# Side-chain preferences of a nanobody against a Corynebacterium phosphoribosyltransferase domain

A tryptophan, set in a strand among charged neighbours, is the most distinctive residue of the site examined here on a phosphoribosyltransferase domain-containing protein from Corynebacterium. The binder is a nanobody of 119 residues. All structures and binding effects are predicted by computation, and none is measured.

Target sequence: MHDPRVAPVAVIPAPTRRASARQREGDVVARMAHEAVAVWPNARVFSVSWLDDRAPDSVGLNKHQRRLNVARHLRIDPVTVLAVRQYVRPEGSVVIIDDVCTTGATVGQLSLALRGQGVHVAAVLTLAGV

Starting nanobody: QVQLQESGGGLVQAGGSLRLSCAASGSTDSLNSIGWYRQAPGKLRELVAAILSDGPAVYADSVKGRFTISRDNAKNTVYLQMNSLKAEDTAVYYCNASRYVGARYYSYWGQGTQVTVSS

Predicted complex (target, then binder):
């Protein structure tokens, strides 16, 4: 039971491609999100999305083409998005956590997809300082 | 691989109640969610209710307060108790389960069960 005066925070890890997860011993972004919420009052991780891996290799793609490629292959789990909406209603916030090694294309497309589902992203946090 | 078998659909009078069941079999360990979608003729399939593996049940606004989802883990079965049924609830109801394994998403669907609410 959370105190209604402490606004809840939904922490959404940006999705990792399956090939990258295998190379990096699993989904590093998801694991870091879980570590972050352990010290964050009233925060919870929701894995709402994935990238399907039927996309062609991205060899030779420019930044614009990479953005379109992400948009084509980003998938949203409606069950988990509804859980996010119910968790943060009415005063909570949604934050995306991403790895610096990924391009901004994934976060941008995820933010757009969430907005289309009625979820406003308040901030994006990266795991490495800039 | 997961197989989902729905039951409990039928014809019911408006204001009445109905209980749907979804029995899951196969590799059911580590499902991330299980729940119900519905599709009325000429409409897109919509989420009705689901249970996440670590606790919360979620409900579409249109059914909140009238429908209750519950799970019997020993039987690998999820129930949808539908009370105060309205004509607008008429649809084919599909059981759905999902699983994340690392970065992979798997989704499984039942065959559907018809619910018809008469006025």
């Amino acid at each position: 039971m959370h105190d209604p005066r402490v606004a809840p925070v939904a922490v959404i890890p940006a999705p990792t491609r399956r090939a990258s997860a295998r190379q990096r011993e699993g989904d590093v972004v998801a694991r870091m999100a879980h570590e972050a919420v352990a010290v964050w009052p009233n925060a919870r991780v929701f894995s709402v999305s994935w990238l399907d891996d039927r996309a062609p290799d991205s060899v030779g793609l420019n930044k614009h083409q990479r953005r379109l490629n992400v948009a084509r292959h980003l998938r949203i789990d409606p069950v988990t998005v509804l859980a996010v909406r119910q968790y943060v209603r009415p005063e909570g916030s949604v934050v995306i956590i991403d790895d610096v090694c990924t391009t901004g294309a994934t976060v941008g497309q995820l933010s757009l997809a969430l907005r289309g589902q009625g979820v406003h992203v308040a901030a994006v946090l990266t795991l490495a300082g800039v | 691989q997961v197989q989902l078998q729905e039951s409990g659909g039928g014809l019911v009078q408006a204001g009445g109640s109905l209980r749907l069941s979804c029995a899951a079999s196969g590799s059911t360990d580590s499902l991330n969610s299980i729940g119900w979608y519905r599709q009325a003729p000429g409409k897109l399939r919509e989420l009705v209710a689901a249970i996440l593996s670590d606790g919360p049940a979620v409900y579409a606004d249109s059914v909140k307060g009238r429908f209750t989802i519950s799970r019997d883990n020993a039987k690998n079965t999820v129930y949808l108790q539908m009370n105060s049924l309205k004509a607008e609830d008429t649809a084919v109801y599909y059981c759905n389960a999902s699983r994340y394994v690392g970065a992979r998403y798997y989704s499984y669907w039942g065959q559907g069960t018809q619910v018809t609410v008469s006025s």

Numbering runs sequentially along each chain and follows no antibody scheme. In the starting model, Y100 and Y105 of the binder's CDR3 loop rest against the tryptophan, target W50. Binder Y37, L47, A50, L52 and V58 cover a target helix bearing P78, V79, L82, A83 and Q86, while binder D54 and D61 form salt bridges with target R44 and R89, respectively. Each variant is made from, and compared with, the best design so far, termed the incumbent.

(1) Y100L/G102E: probably a better binder, by prediction. Leucine at binder position 100 rests on target S47, whereas the tyrosine lay against W50. E102 only grazes target R18, A21, G26 and D27, and binder A103 gains contact with target T16. The pair does not reveal which mutation helps, and both are carried forward.

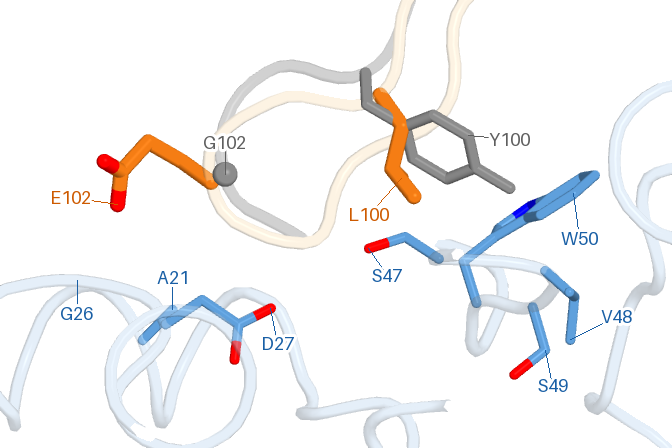
Y100L/G102E near target A21, D27, S47 and W50, with old side chains in gray, new ones in orange and target residues in blue. Dashes in these pictures mark polar contacts in a single prediction; the text follows the consensus of the predictions, so the two can differ.

(2) The predicted effect of A50K/D54A on binding is a large reduction. The variant cannot be placed reliably on the target. In the incumbent, binder A50 sits against target V79 and D54 pairs with target R44, so the mutations plausibly force a long, charged side chain onto a hydrophobic spot while deleting a salt bridge. Neither is kept.

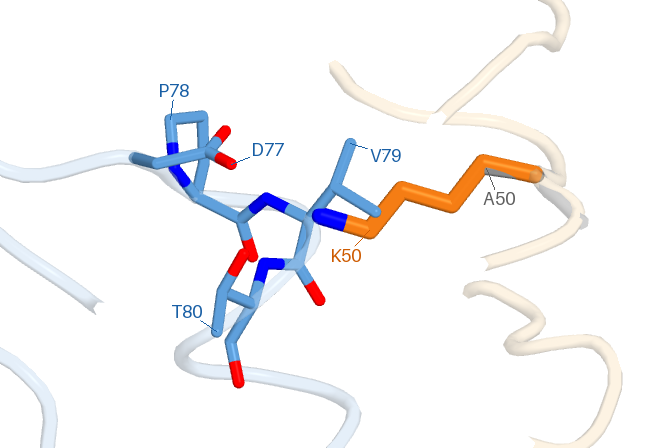
A50K laid onto the incumbent's pose, beside target D77, P78, V79 and T80.

(3) The modelled interaction between the target and the A57I variant suffers. Like the alanine, isoleucine merely brushes target Q86. Nearby, binder P56 settles against target R44 and binder D54 loses its backbone hydrogen bond to that arginine. These small shifts do not clearly explain the decline, and A57 stays.

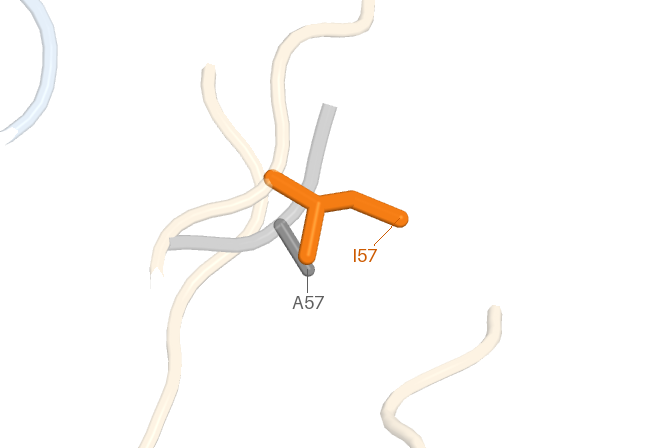
A57I, with no target residue near enough to be drawn.

(4) Bearing L52I/Y59H, the nanobody is predicted to bind less strongly. I52 keeps the leucine's contact with target A83, and H59 adds a backbone hydrogen bond to target Q86. However, binder A50 parts from target V79, and the salt bridge from binder D54 to target R44 breaks. These indirect losses may outweigh the gains, and the pair is discarded.

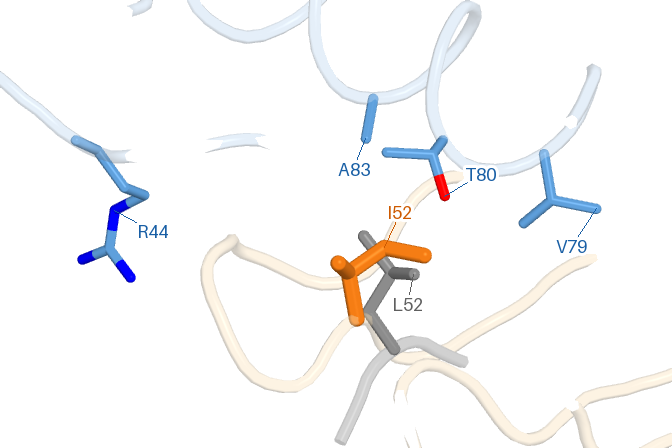
L52I among target R44, V79, T80 and A83.

(5) D54S/A103L, spanning CDR2 and CDR3, disfavors binding in the prediction. L103 reaches target R18 as well as T16, although binder L100 leaves target S47. S54 retains the backbone hydrogen bond to target R44 but has no charge with which to form the salt bridge. That loss is a likely cause, though it is not isolated here, and the incumbent stands.

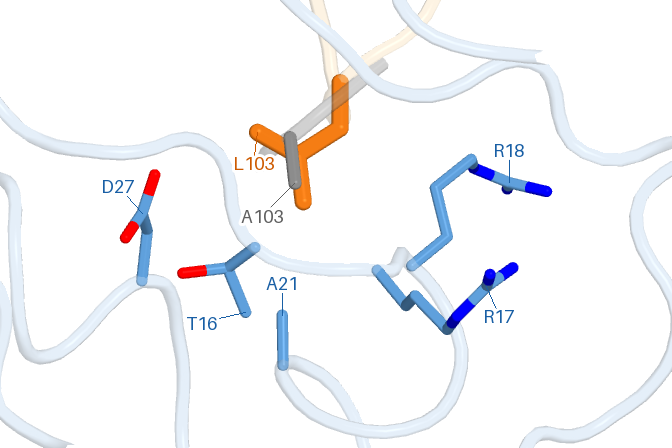
A103L beside target T16, R17, R18, A21 and D27.

(6) P56I: probably a neutral change to computed binding. The proline only skims target R44, whereas isoleucine lies against it. Extra nonpolar contact with this charged side chain seems to be worth little, and P56 is retained.

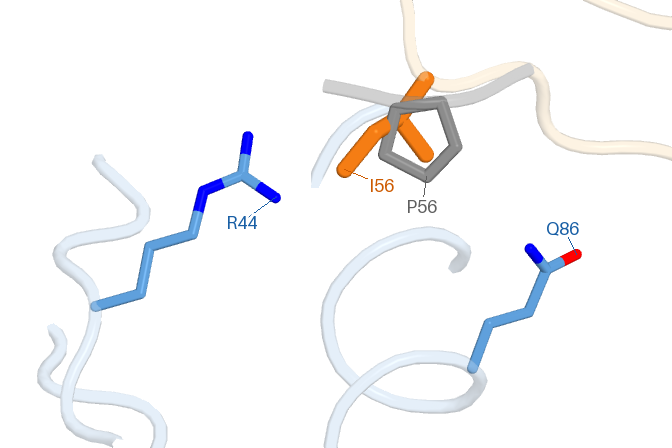
P56I with target R44 and Q86.

(7) The expected effect of R104T on binding is neutral. Binder R104 forms a salt bridge with target D53 but also lies close to the like charge of target R18. Threonine still touches R18 and removes both the attraction and the repulsion, which may roughly cancel. The incumbent keeps its arginine.

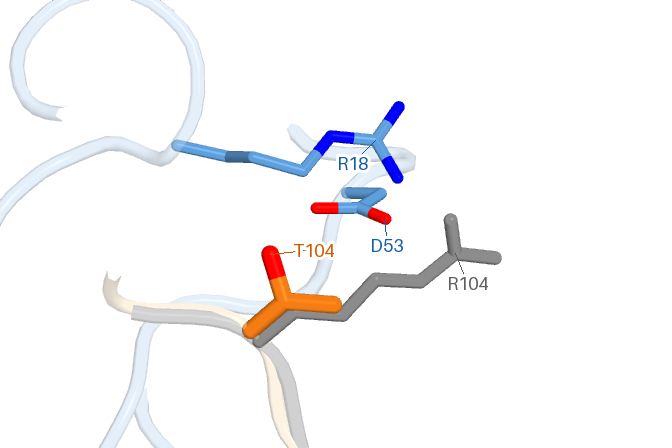
R104T with target R18 and D53.

(8) The predicted interaction with the target suffers in the D54I variant. The backbone hydrogen bond to target R44 survives, since it needs no particular side chain, but the salt bridge disappears. Because this mutation stands alone, it is good evidence that the aspartate contributes, most likely through its charge. D54 remains.

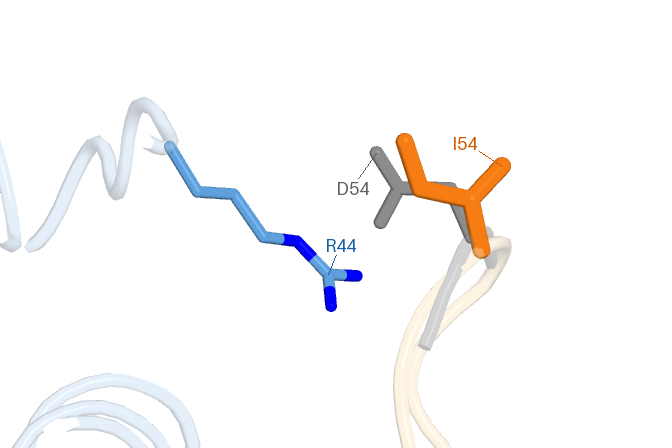
D54I beside target R44.

(9) With L52D/D54V, the nanobody is expected to bind far less strongly. No dependable arrangement of the complex emerges, so only the old contacts can guide interpretation. A carboxylate replaces the leucine that lay on target A83, where shedding its water would be costly, and valine cannot pair with the charge of target R44. Both may contribute, and both are dropped.

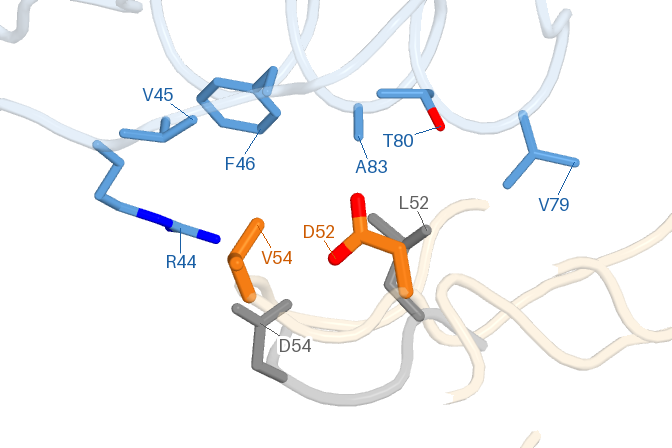
L52D/D54V near target R44, F46, V79 and A83.

(10) A50V/G55D, within CDR2, strongly disfavors modelled binding. The binder's position is again uncertain. Valine may be too bulky where A50 meets target V79, or the loop may need the backbone freedom of G55, which lies at the fringe of target R44. An added acid near that arginine does not rescue the pair, which is set aside.

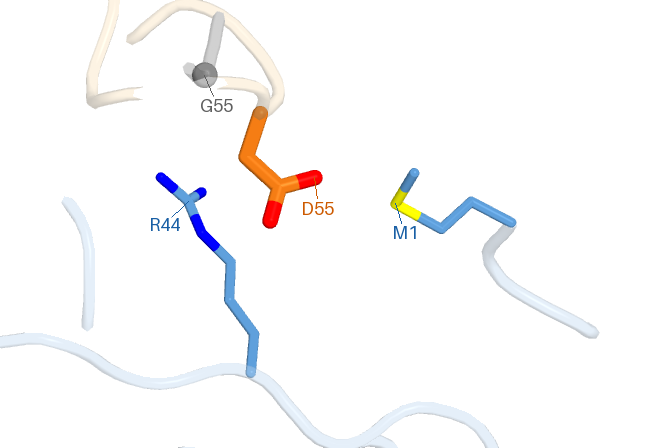
G55D with target M1 and R44.

(11) A103W/Y105R: probably a worse binder, as modelled. W103 hydrogen-bonds to the backbone of target T16 and leans on R18 and A21. R105 stays against target W50 and turns the tyrosine's contact with target D77 into a salt bridge. These apparently favorable contacts do not account for the result, and the incumbent is unchanged.

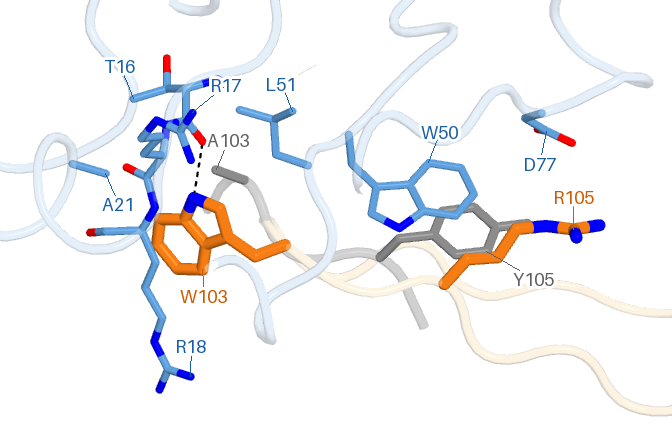
A103W/Y105R among target T16, R18, A21, W50 and D77.

(12) Judged against the incumbent, the computed effect of P56L/E102G on binding is neutral. L56 finds target F46, while G102 remains as peripheral as the glutamate was. Binder D54 loses its backbone hydrogen bond to target R44, and binder A103 leaves target T16. A gain from one mutation could mask a loss from the other, and neither is adopted.

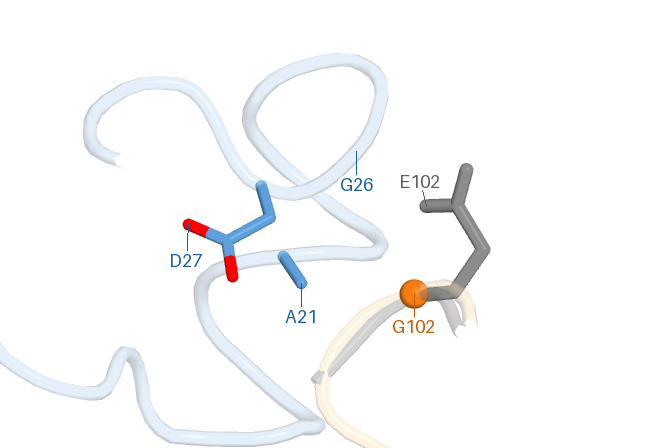
E102G near target A21, G26 and D27.

(13) The predicted interaction between the target and the S33D/Y105V variant suffers greatly. The model yields no trustworthy binding geometry. Valine is probably too short to replace the ring that spans target W50 and D77, and D33 brings a charge to the edge of hydrophobic target V79. The two effects cannot be separated, and the pair is rejected.

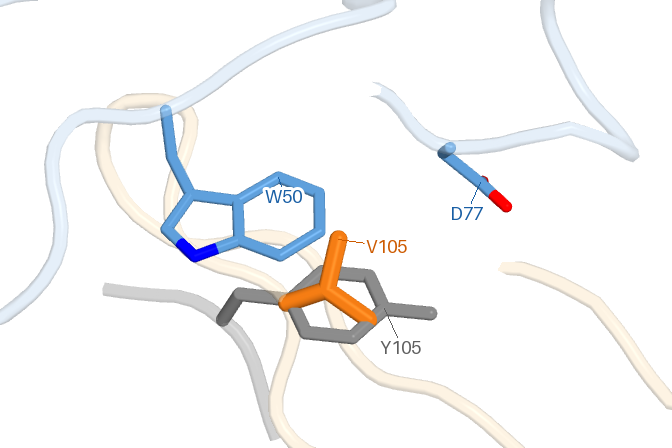
Y105V laid onto the incumbent's pose, with target W50 and D77.

(14) Bearing L100Y, the nanobody is predicted to bind more strongly. The restored tyrosine rests on target S47, as the leucine did, so the benefit may come from adjustments around it. Binder R104 shifts its packing from target R18 to W50, binder L47 gains target P78, and binder Y59 makes a backbone hydrogen bond to target Q86. This variant becomes the incumbent. It differs from the start only by G102E, which implies that the glutamate supplied the first improvement, although its removal alongside P56L showed no net cost.

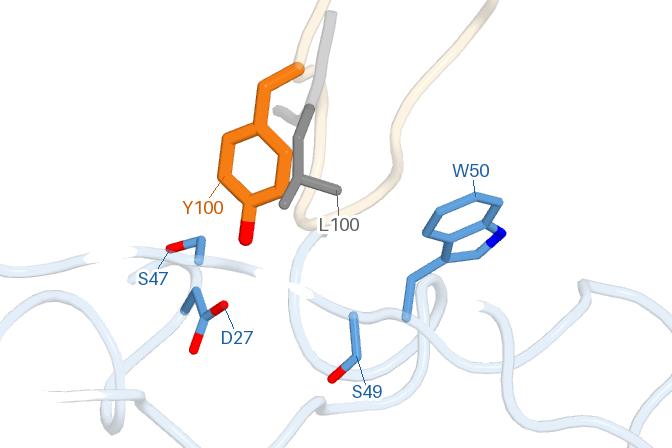
L100Y beside target D27, S47, S49 and W50.

(15) D54E/Y100W is computed to disfavor binding severely. Glutamate preserves the charge, yet it loses the salt bridge to target R44 and makes only a backbone hydrogen bond, suggesting that side-chain length matters too. W100 spreads over target S47, S49 and W50, while binder A57 and Y59 lose their backbone hydrogen bonds to target Q86. Either enlargement could disturb the fit, and neither is retained.

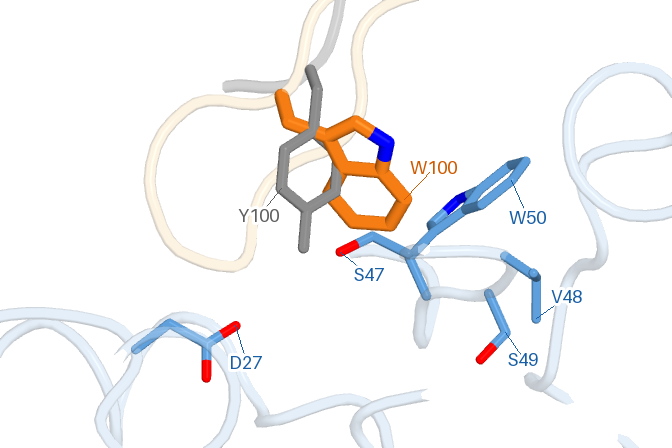
Y100W with target D27, S47, V48, S49 and W50.

(16) S33M/A57T: probably a far worse binder, by prediction. Methionine presses on target V79, which the serine scarcely reached, but binder A50 loses V79 and binder L47 loses target P78 and L82. T57 also lacks the alanine's backbone hydrogen bond to target Q86. The longer residue at position 33 may prop the binder away from the helix, though its role is not isolated. The incumbent holds.

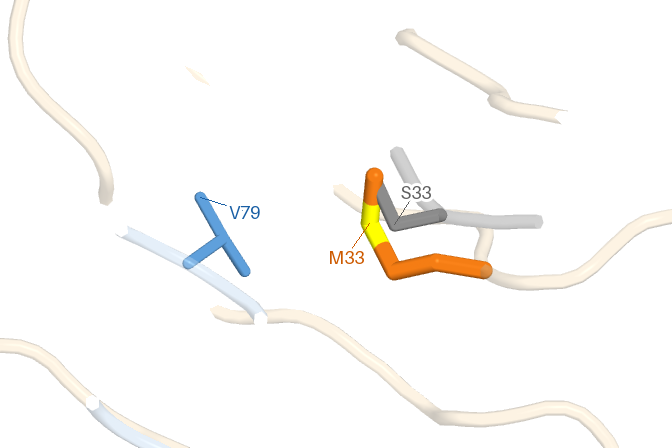
S33M beside target V79.

(17) The modelled effect of A103G on binding is a reduction. In this incumbent the alanine lies against target D27, whereas glycine only brushes T16, D27 and W50. Binder R104 leaves target W50, and binder Y105 loses a hydrogen bond to the backbone of target S47. Removing the methyl group may both cost contact and loosen CDR3, so A103 stays.

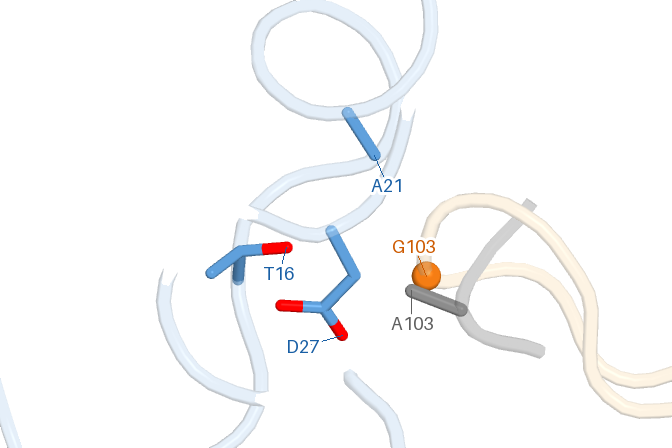
A103G near target T16, A21 and D27.

(18) The predicted interaction between the target and the V58L/S107Y variant benefits. L58 covers target L82, A83 and Q86, as valine did, with a larger nonpolar side chain. Y107 lies against target D77 and hydrogen-bonds to it, where serine made no lasting contact. These changes apparently outweigh several losses, including binder L52 on target A83 and the backbone hydrogen bond from binder A57 to target Q86. Neither mutation can be credited alone, and both are kept.

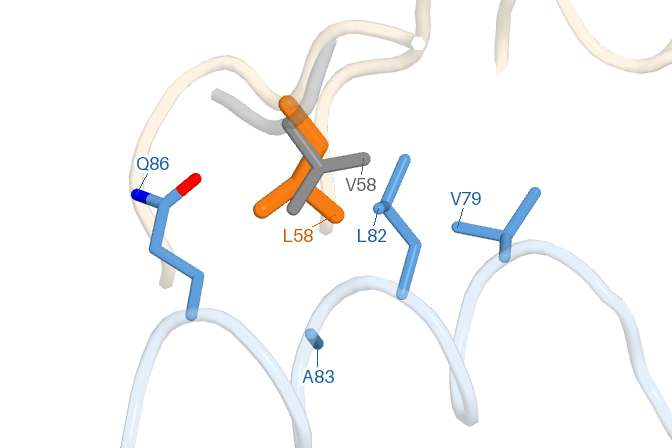
V58L with target V79, L82, A83 and Q86.

The best design overall is variant 18, which carries V58L/G102E/S107Y relative to the start. It is predicted to bind far better than the starting nanobody, and its interface is modelled with confidence.

Final nanobody: QVQLQESGGGLVQAGGSLRLSCAASGSTDSLNSIGWYRQAPGKLRELVAAILSDGPALYADSVKGRFTISRDNAKNTVYLQMNSLKAEDTAVYYCNASRYVEARYYYYWGQGTQVTVSS

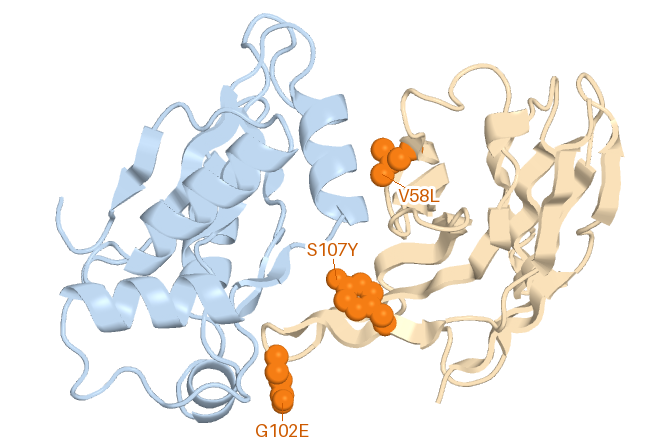
The whole final complex, with the target in pale blue, the binder in pale orange and the side chains of V58L/G102E/S107Y as orange spheres.

The predictions favor a binder that meets the target helix from P78 to Q86 with closely fitted aliphatic side chains: leucine at positions 47, 52 and 58, and a small alanine at 50. Beside this patch, target R44 calls for aspartate at binder position 54. Every variant that replaces it fares worse, including the one with glutamate.

In CDR3, the favored arrangement places tyrosines, which offer both a ring and a hydroxyl, at position 100 against target S47, at 105 across target W50 and D77, and at 107 on D77. Alanine is preferred to glycine at 103. Complementary charges complete the final model, with binder E102 pairing with target R22, binder D61 with target R85, and binder R104 with target D52 and D53, although threonine at 104 serves about equally well in an earlier incumbent.

The predictions disfavor added charge or bulk at binder positions 33 and 50, an acid at 52 or 55, and loss of the aromatic ring at 105, though each of these cautions rests on paired mutations. Extra contact alone is a poor guide, since larger residues at 56 and 103 touch more of the target without yielding a variant of higher predicted affinity.